# Varying an antibody Fv against PilH

The target was the bacterial twitching motility response regulator PilH.

Target sequence: MAAIHTVLIADDSDTQLLHLKSILEAAGYQTITANSGNEAISLSQTLSPDAIMLDIVMEDGDGYKACRTIKKNPETINTPIIMVSSKSNPVDKQWARQLGATDYIVKPYENSEVLEKLQAI

Starting Fv, numbered sequentially along each chain: VH: QVQLVQSGAEVKKPGSSVKVSCKASGGTFSSYAISWVRQAPGQGLEYLGEVIPIYDVTNYNKKFKGRVTITADKSTSTAYMELSSLRSEDTAVYYCARHGISDSGKDIPFAYWGQGTMVTVSS VL: DVVMTQSPLSLPVTLGQPASISCRSSQSRLDSQLPLGLNWFQQRPGQSPRRLIYKASNRASGVPDRFSGSGSGTDFTLKISRVEAEDVGVYYCMQLVRLPPTFGQGTKLEIK

Predicted complex (target, then binder):
């Protein structure tokens, strides 16, 4: 069974990153943190997380670019990616899916929504 | 077997630049990060940066801010590290290192290392 | 940057005896993720570094079982159960959970 244990979370806001980290660790997940899209790409290969959560808006490599890049590499193509965004338009969700994202969370989110999305993988 | 072969030793004057090459053989080149690490005489190891050739993604140690440029040429399976504005403190052995893959398909960071390139900066 | 501190920096050991090297992170915030990217390297005299341990406790391929890694949180240990002459060299821990990766200062193991 391919259970999710280790989750890479990427957000260039330290406050949002620490909040998401606390949610996941309280639920028993191990977390890897990244402050940029390029760091997320590098650590996804290096540390082989079971799932990835990407904020879309980041200064150094945005989340869409990071998602596309991770899904192009045979080493990381199978790692599920959940996008996190303040944008709720169906077009934005559809674009994320076309880039290979597994799911999408709209900010602000409930703790339970985060956990449900990870459990649904 | 993956092998990393680096260019030869260099003697440079302060203020100049050096470009060290790292040629990979015996495996897939483009999918794996190539990292650069240096070691001053009698000192420890220090990371400079990396390139992931398939993405042309680079990450640098901000300590070297603007002085390090790392590139890759996929057609020759060669990574390059250029260090500019050389100082005597940059005298070191420069290593390239590459990720590998375990038998279980998991990435293994810094699995393969080049032989090292001595760069001496003296006036 | 994450500072990794090793102790001791010099380690004279009698052949056949055990050796132990500790490595500590300066940042307690990383305690949950450090084991995921805590590595140990060996550098024999005149040679390039060679990875011994990854993910705090996993031996790399070809590394003898007398080498073991342990630890959690911010504190990690490399142990050699029975030192052999070929074990002479400098040992480095390294974290790879935040960029830039950072190394400990190194521990020079010598046969007394």
């Amino acid at each position: 069974m391919a259970a999710i244990h280790t989750v890479l979370i990427a957000d260039d806001s330290d406050t949002q990153l620490l909040h998401l980290k606390s949610i996941l660790e309280a639920a028993g997940y191990q977390t890897i943190t990244a402050n940029s899209g390029n760091e997320a790409i590098s650590l996804s290969q290096t540390l082989s997380p079971d799932a990835i959560m990407l904020d879309i808006v980041m200064e150094d490599g945005d989340g869409y670019k990071a998602c596309r890049t991770i899904k192009k590499n045979p080493e990381t193509i199978n790692t599920p990616i959940i996008m996190v965004s303040s944008k709720s338009n169906p077009v934005d969700k559809q674009w994320a899916r076309q880039l290979g994202a597994t799911d999408y969370i709209v900010k602000p989110y409930e703790n339970s929504e985060v956990l449900e999305k990870l459990q649904a993988i | 077997q993956v092998q990393l072969v680096q260019s030869g030793a260099e003697v440079k004057k302060p203020g100049s630049s050096v470009k060290v090459s790292c040629k990979a053989s015996g495996g897939t080149f483009s999918s794996y990060a190539i990292s650069w690490v240096r070691q001053a005489p009698g000192q420890g190891l220090e990371y400079l940066g990396e390139v992931i050739p398939i993405y042309d993604v680079t990450n640098y140690n901000k300590k070297f801010k603007g002085r390090v440029t790392i590139t890759a040429d996929k057609s020759t399976s060669t990574a390059y590290m250029e260090l500019s504005s050389l100082r005597s403190e940059d005298t070191a052995v420069y290593y390239c290192a590459r990720h590998g893959i375990s038998d279980s398909g998991k990435d293994i960071p810094f699995a393969y290392w080049g032989q090292g390139t001595m760069v001496t900066v003296s006036s | 940057d994450v500072v990794m501190t090793q102790s001791p920096l010099s380690l004279p050991v009698t052949l056949g005896q055990p050796a132990s090297i500790s490595c500590r992170s300066s940042q307690s915030r990383l305690d949950s993720q450090l084991p995921l990217g805590l590595n140990w390297f060996q550098q024999r005299p005149g040679q390039s570094p060679r990875r011994l341990i990854y993910k705090a406790s996993n031996r790399a391929s070809g590394v003898p079982d007398r080498f073991s890694g342990s630890g959690s949180g911010t504190d990690f240990t490399l142990k050699i159960s029975r030192v052999e002459a070929e074990d002479v060299g400098v040992y480095y821990c390294m974290q790879l959970v935040r960029l830039p990766p950072t190394f400990g200062q190194g521990t020079k193991l010598e046969i007394k």

All structures and effects on binding were computed, not measured.

## Design 1

Two light-chain replacements, L:G37->Q in CDR-L1 and L:R98->W in CDR-L3, gave much lower predicted affinity than the start. (H: and L: mark the antibody chains; unprefixed residues belong to PilH.) L:R98 had formed a salt bridge with E39 and a hydrogen bond with N35, while L:G37 had only grazed L47. The variant could not be placed reliably, so the lost charge pair was only a possible cause. The starting design was retained.

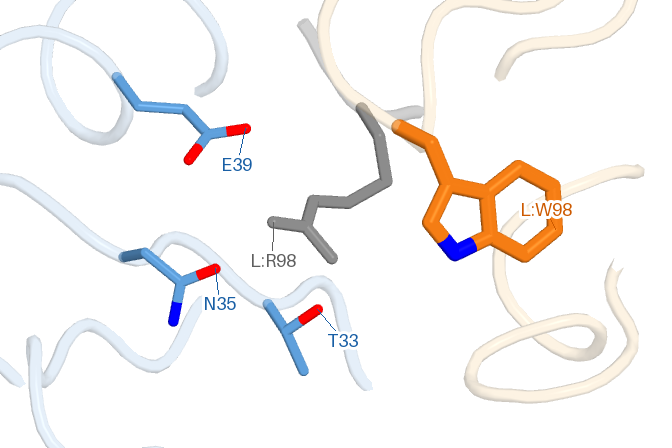
L:R98->W overlaid on the starting pose, with the old side chain gray, the new one orange, and target T33, N35 and E39 blue. Throughout, dashed lines are the polar contacts of just the one model drawn; the description keeps to bonds found in a majority of the models.

## Design 2

Pairing L:L36->T in CDR-L1 with L:R98->Q was computed to be highly unfavorable, and neither was kept. No dependable complex emerged. Glutamine lacks the charge to pair with E39, and threonine may have been too short to reproduce the packing of L:L36 against Q30 and I32.

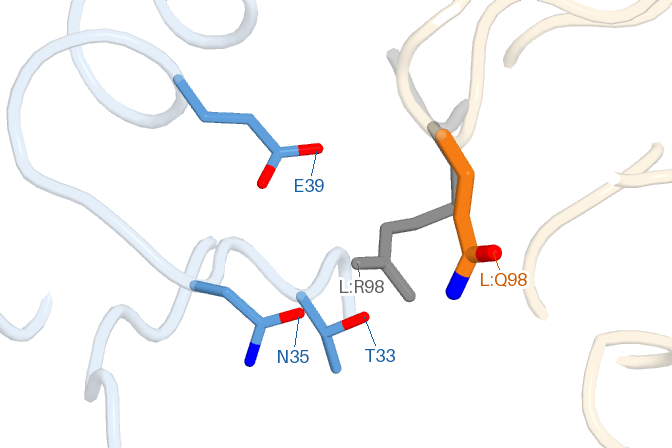
L:R98->Q overlaid on the starting pose, beside target T33, N35 and E39.

## Design 3

H:T58->S in CDR-H2 left predicted affinity essentially unchanged. Threonine had only brushed N38, and serine made no lasting contact, suggesting that the methyl group mattered little. Hydrogen bonds appeared elsewhere, to Q45 and T33, but the start remained the best design so far.

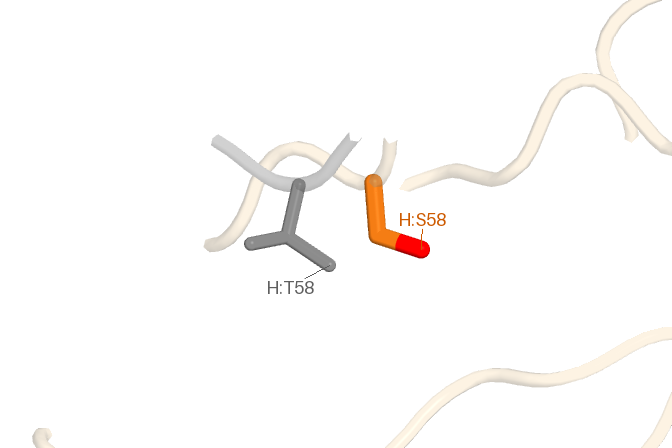
H:T58->S, with no target residue near enough to draw.

## Design 4

With H:S31->T in CDR-H1, the design came out ahead in the prediction. The backbone hydrogen bond to Q45 persisted, and threonine added packing against P74 in a target loop, plausibly through its extra methyl group. The replacement was carried forward.

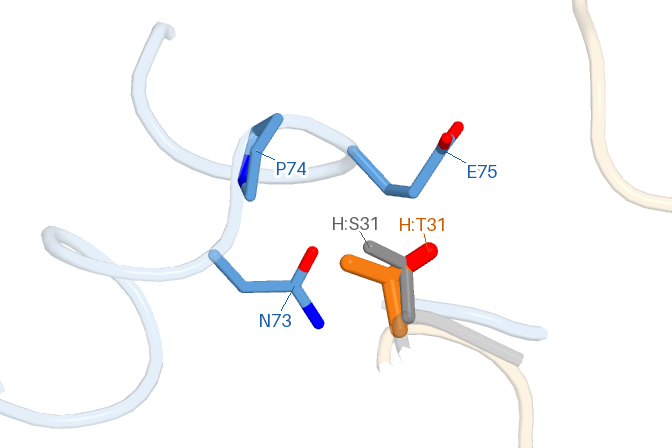
H:S31->T beside target N73, P74 and E75.

## Design 5

Predicted affinity was much higher after H:Y55->D in CDR-H2. Tyrosine had rested against T69, K72 and N73, hydrogen-bonding to the backbone of the latter two. Aspartate still packed against T69 and K72, but formed salt bridges with R68 and K72 and a hydrogen bond with T69. A compact carboxylate apparently suited this basic patch. H:T31 also gained contact with N73, and H:I54 with K72. This became the best design so far.

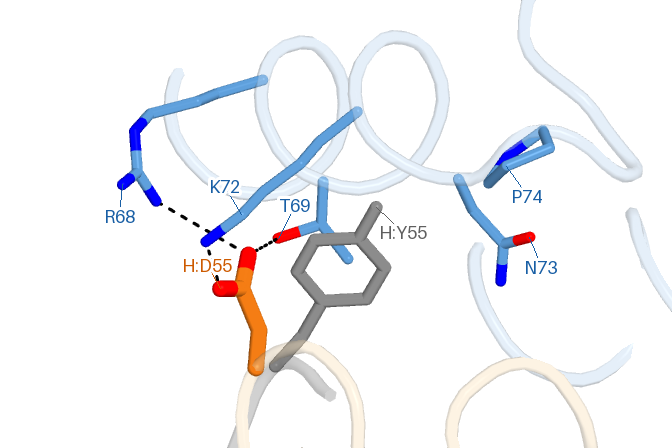
H:Y55->D among target R68, T69, K72, N73 and P74.

## Design 6

The CDR-L1 pair L:S32->I and L:L36->T underperformed badly in silico and was dropped. L:S32 had hydrogen-bonded to K21, E25 and, through its backbone, Q30; nonpolar isoleucine held no stable contact. L:T36 lost leucine's packing against Q30 and I32, and L:Q33 lost its bonds to K21 and T33. Either replacement could have loosened the loop.

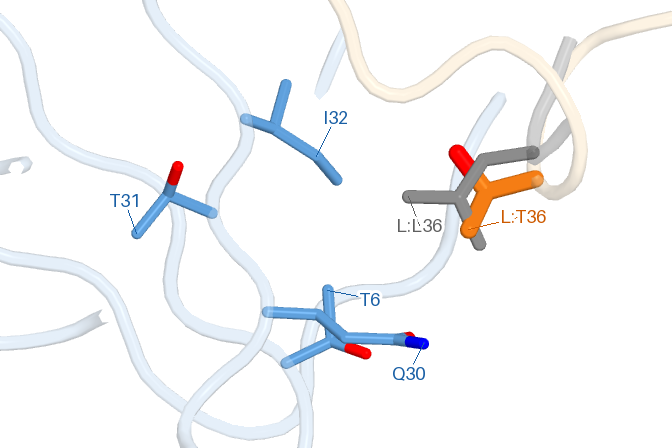
L:L36->T near target T6, Q30, T31 and I32.

## Design 7

Together, L:L36->I and L:R98->I were expected to hurt binding and were not kept. L:I36 preserved the packing against Q30 and I32, whereas L:I98 gave up the E39 salt bridge and the hydrogen bonds to N35 and the T33 backbone. Losing arginine seemed the likelier cause, although heavy-chain contacts with N73, P74 and E75 also disappeared.

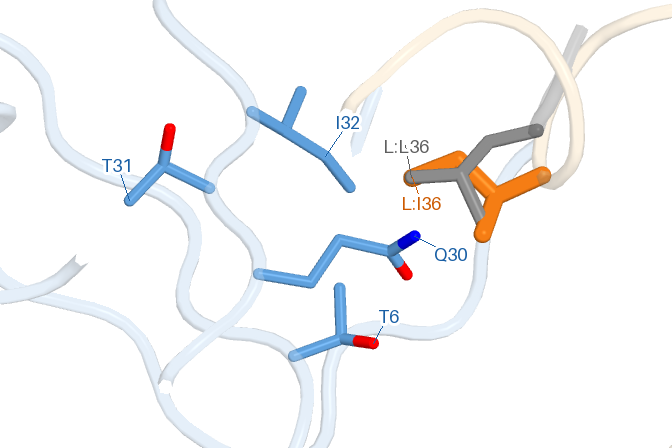
L:L36->I near target T6, Q30, T31 and I32.

## Design 8

Combining H:E50->D in CDR-H2 with L:S32->R put the design far behind in the prediction. Aspartate, one methylene shorter than glutamate, lost the hydrogen bond to S42, probably for lack of reach. L:R32 formed a salt bridge with E25, but both it and L:Q33 lacked the earlier bonds to K21. The pair was discarded.

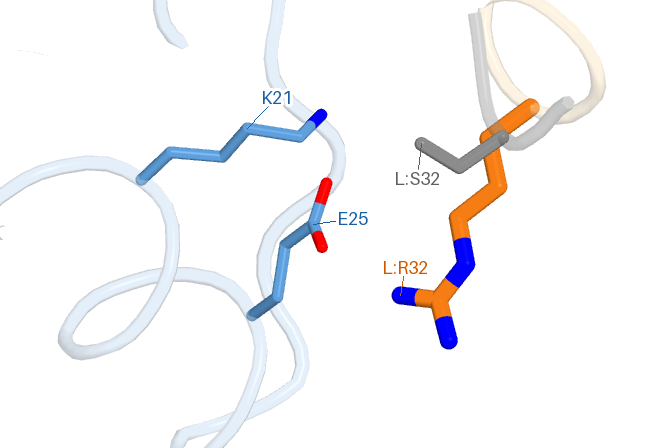
L:S32->R with target K21 and E25.

## Design 9

H:I52->Y and H:N59->G, both in CDR-H2, were computed to be strongly unfavorable and were set aside. H:I52 had lightly touched I41, S42, Q45 and N73, while H:N59 had packed against N38 and bonded to its backbone. Tyrosine might have crowded the target helix, and glycine removed a contacting side chain, but no trustworthy pose was available to check either idea.

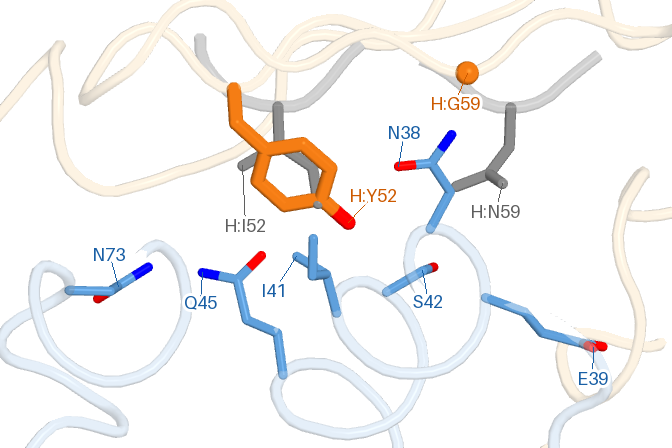
H:I52->Y and H:N59->G with target N38, E39, I41, S42, Q45 and N73.

## Design 10

Two acid-to-amide replacements, H:E50->Q and H:D55->N, lowered predicted affinity sharply. H:Q50 still hydrogen-bonded to S42, but neutral H:N55 lost the salt bridges to R68 and K72 and only skimmed T69 and N73. This pointed to the charge at H:55, without isolating it. Both acids were retained.

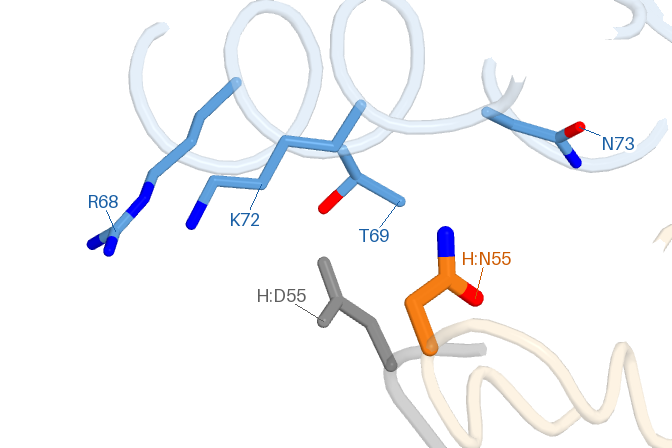
H:D55->N facing target R68, T69, K72 and N73.

## Design 11

A design with H:T31->N and, in CDR-H3, H:D107->I outperformed the best design so far in silico. H:N31 kept threonine's contacts with Q45, N73 and P74. H:I107 made only glancing contacts, whereas aspartate had packed against T46 and bonded to S48. These contacts did not explain the gain, though H:D107 had lain near E75 in the starting design, so relief of charge repulsion was possible. Both replacements were carried forward.

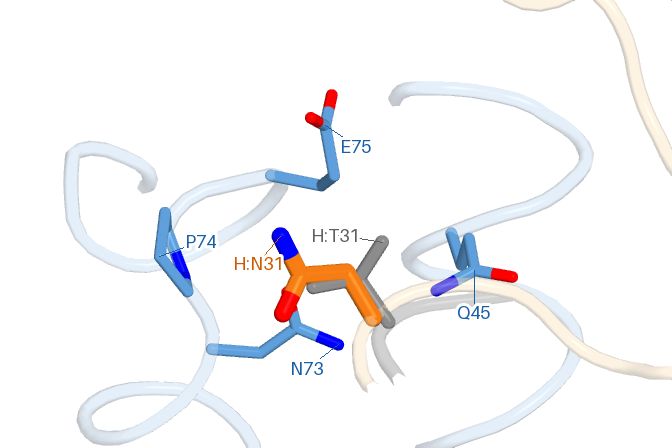
H:T31->N beside target Q45, N73, P74 and E75.

## Design 12

L:Q33->Y in CDR-L1 and L:P101->F in CDR-L3 were together expected to help binding. Tyrosine exchanged glutamine's bonds to K21 and T33 for packing and a hydrogen bond at Q30, plus a backbone-to-backbone bond with T31 in the same strand. Phenylalanine reached L43 and T46, where proline had made no lasting contact. The added packing may have outweighed losses that included the bonds from L:S32 to K21 and E25. Both replacements were kept, their separate contributions unknown.

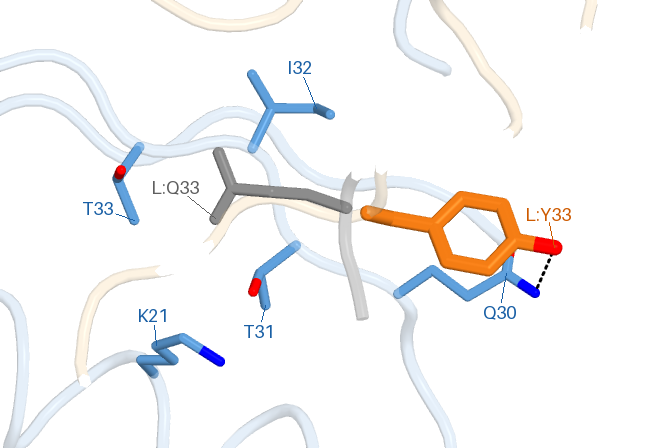
L:Q33->Y alongside target K21, Q30, T31, I32 and T33.

## Design 13

H:Y32->N in CDR-H1 with H:I54->T in CDR-H2 came out about level in the prediction. Contacts at H:32 moved from E75 to Q45 and N73, and those at H:54 from K72 and N73 to T69 and K72. H:I52 gained packing while H:N31 lost contacts, so the changes may have cancelled. Neither was adopted.

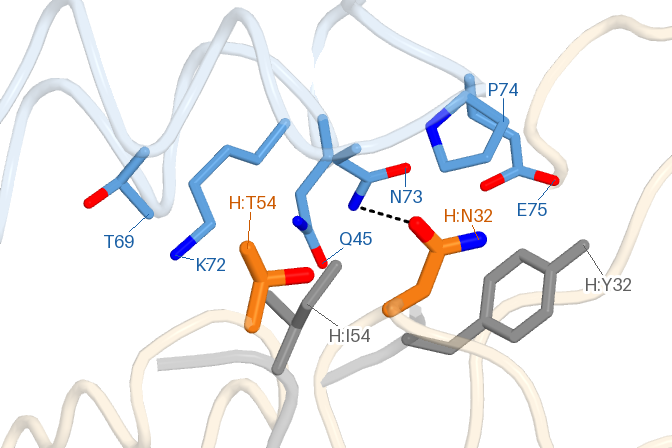
H:Y32->N and H:I54->T with target Q45, T69, K72, N73, P74 and E75.

## Design 14

L:L99->H in CDR-L3 was computed to be roughly neutral and was not kept. Histidine preserved leucine's packing and backbone hydrogen bond with E39, and added packing and a bond with S42. However, L:Y33 lost its bond to Q30 and L:F101 its packing against T46, perhaps offsetting the additions.

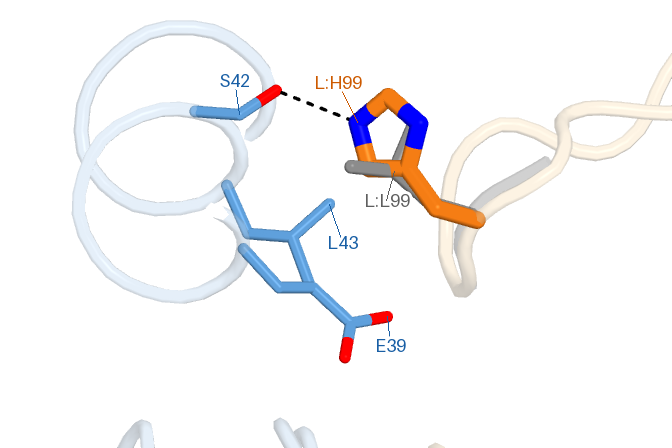
L:L99->H near target E39, S42 and L43.

## Design 15

Predicted affinity hardly moved with H:P109->Q in CDR-H3. Proline's packing against T46 gave way to a hydrogen bond with that residue's backbone, while H:I107 and L:F101 lost packing against E75 and T46, respectively. The trade appeared even, and proline stayed.

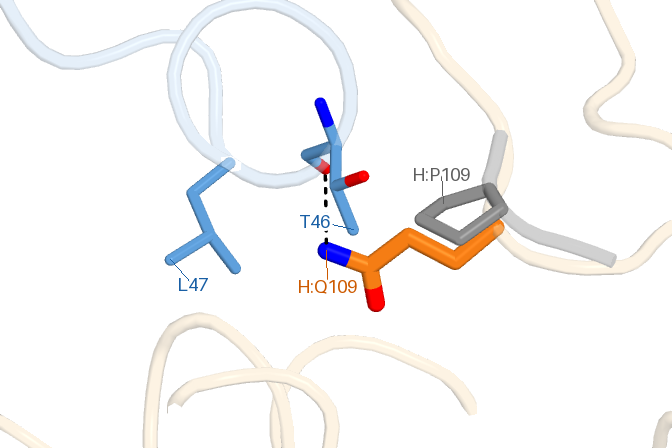
H:P109->Q beside target T46 and L47.

## Design 16

L:G37->K in CDR-L1 with L:L96->G in CDR-L3 underperformed by a wide margin in silico. Lysine gained packing against L47, but L:G96 lost leucine's packing against T46, and several heavy-chain contacts vanished. A cavity at L:96 or a partly buried charge at L:37 could have been responsible. Neither replacement was retained.

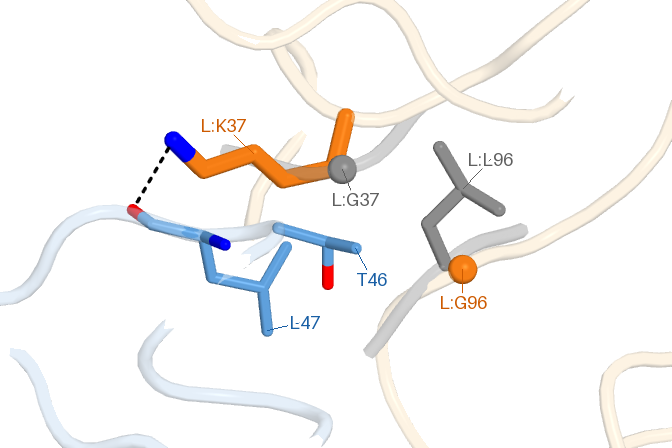
L:G37->K and L:L96->G beside target T46 and L47.

## The best design and what PilH favored

Design 12 was the best overall, with much higher predicted affinity than the start. It carried H:S31->N, H:Y55->D, H:D107->I, L:Q33->Y and L:P101->F.

Final Fv: VH: QVQLVQSGAEVKKPGSSVKVSCKASGGTFSNYAISWVRQAPGQGLEYLGEVIPIDDVTNYNKKFKGRVTITADKSTSTAYMELSSLRSEDTAVYYCARHGISDSGKIIPFAYWGQGTMVTVSS VL: DVVMTQSPLSLPVTLGQPASISCRSSQSRLDSYLPLGLNWFQQRPGQSPRRLIYKASNRASGVPDRFSGSGSGTDFTLKISRVEAEDVGVYYCMQLVRLPFTFGQGTKLEIK

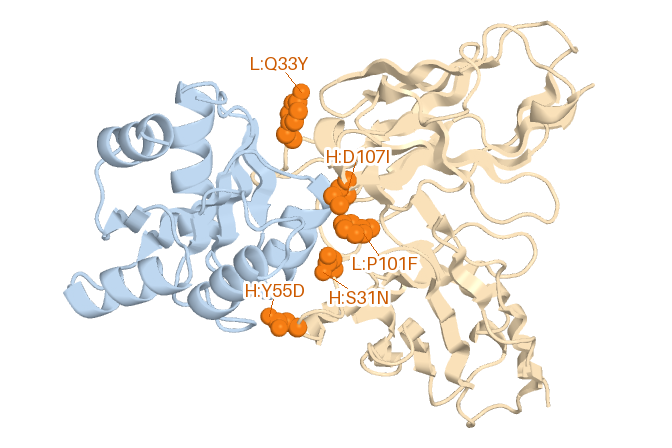
The final complex, with PilH pale blue, the Fv pale orange, and side chains that differ from the start as orange spheres.

The predictions most clearly favored a small acidic side chain at H:55, facing K72 and nearby R68. They also supported arginine at L:98, opposite E39, N35 and T33. Every design lacking it fell behind, although each carried a second replacement.

Along the helix from N38 to L47, the favored design used a hydrogen-bonding side chain at H:50 long enough to reach S42, and covered L43, T46 and L47 with hydrophobic L:L96, L:V97 and L:F101. Along the strand from Q30 to T33, it offered a small polar residue at L:32, tyrosine at L:33 and an aliphatic side chain at L:36. Threonine or asparagine at H:31 reached P74, and an uncharged H:107 avoided placing an acid near E75.

The replacements tried at H:32, H:54, H:58, H:109 and L:99 were tolerated without predicted gain. On the evidence of paired replacements, the predictions argued against neutralizing H:55 or L:98, shortening H:50, H:59, L:36 or L:96, and adding bulk at H:52, L:32 or L:37.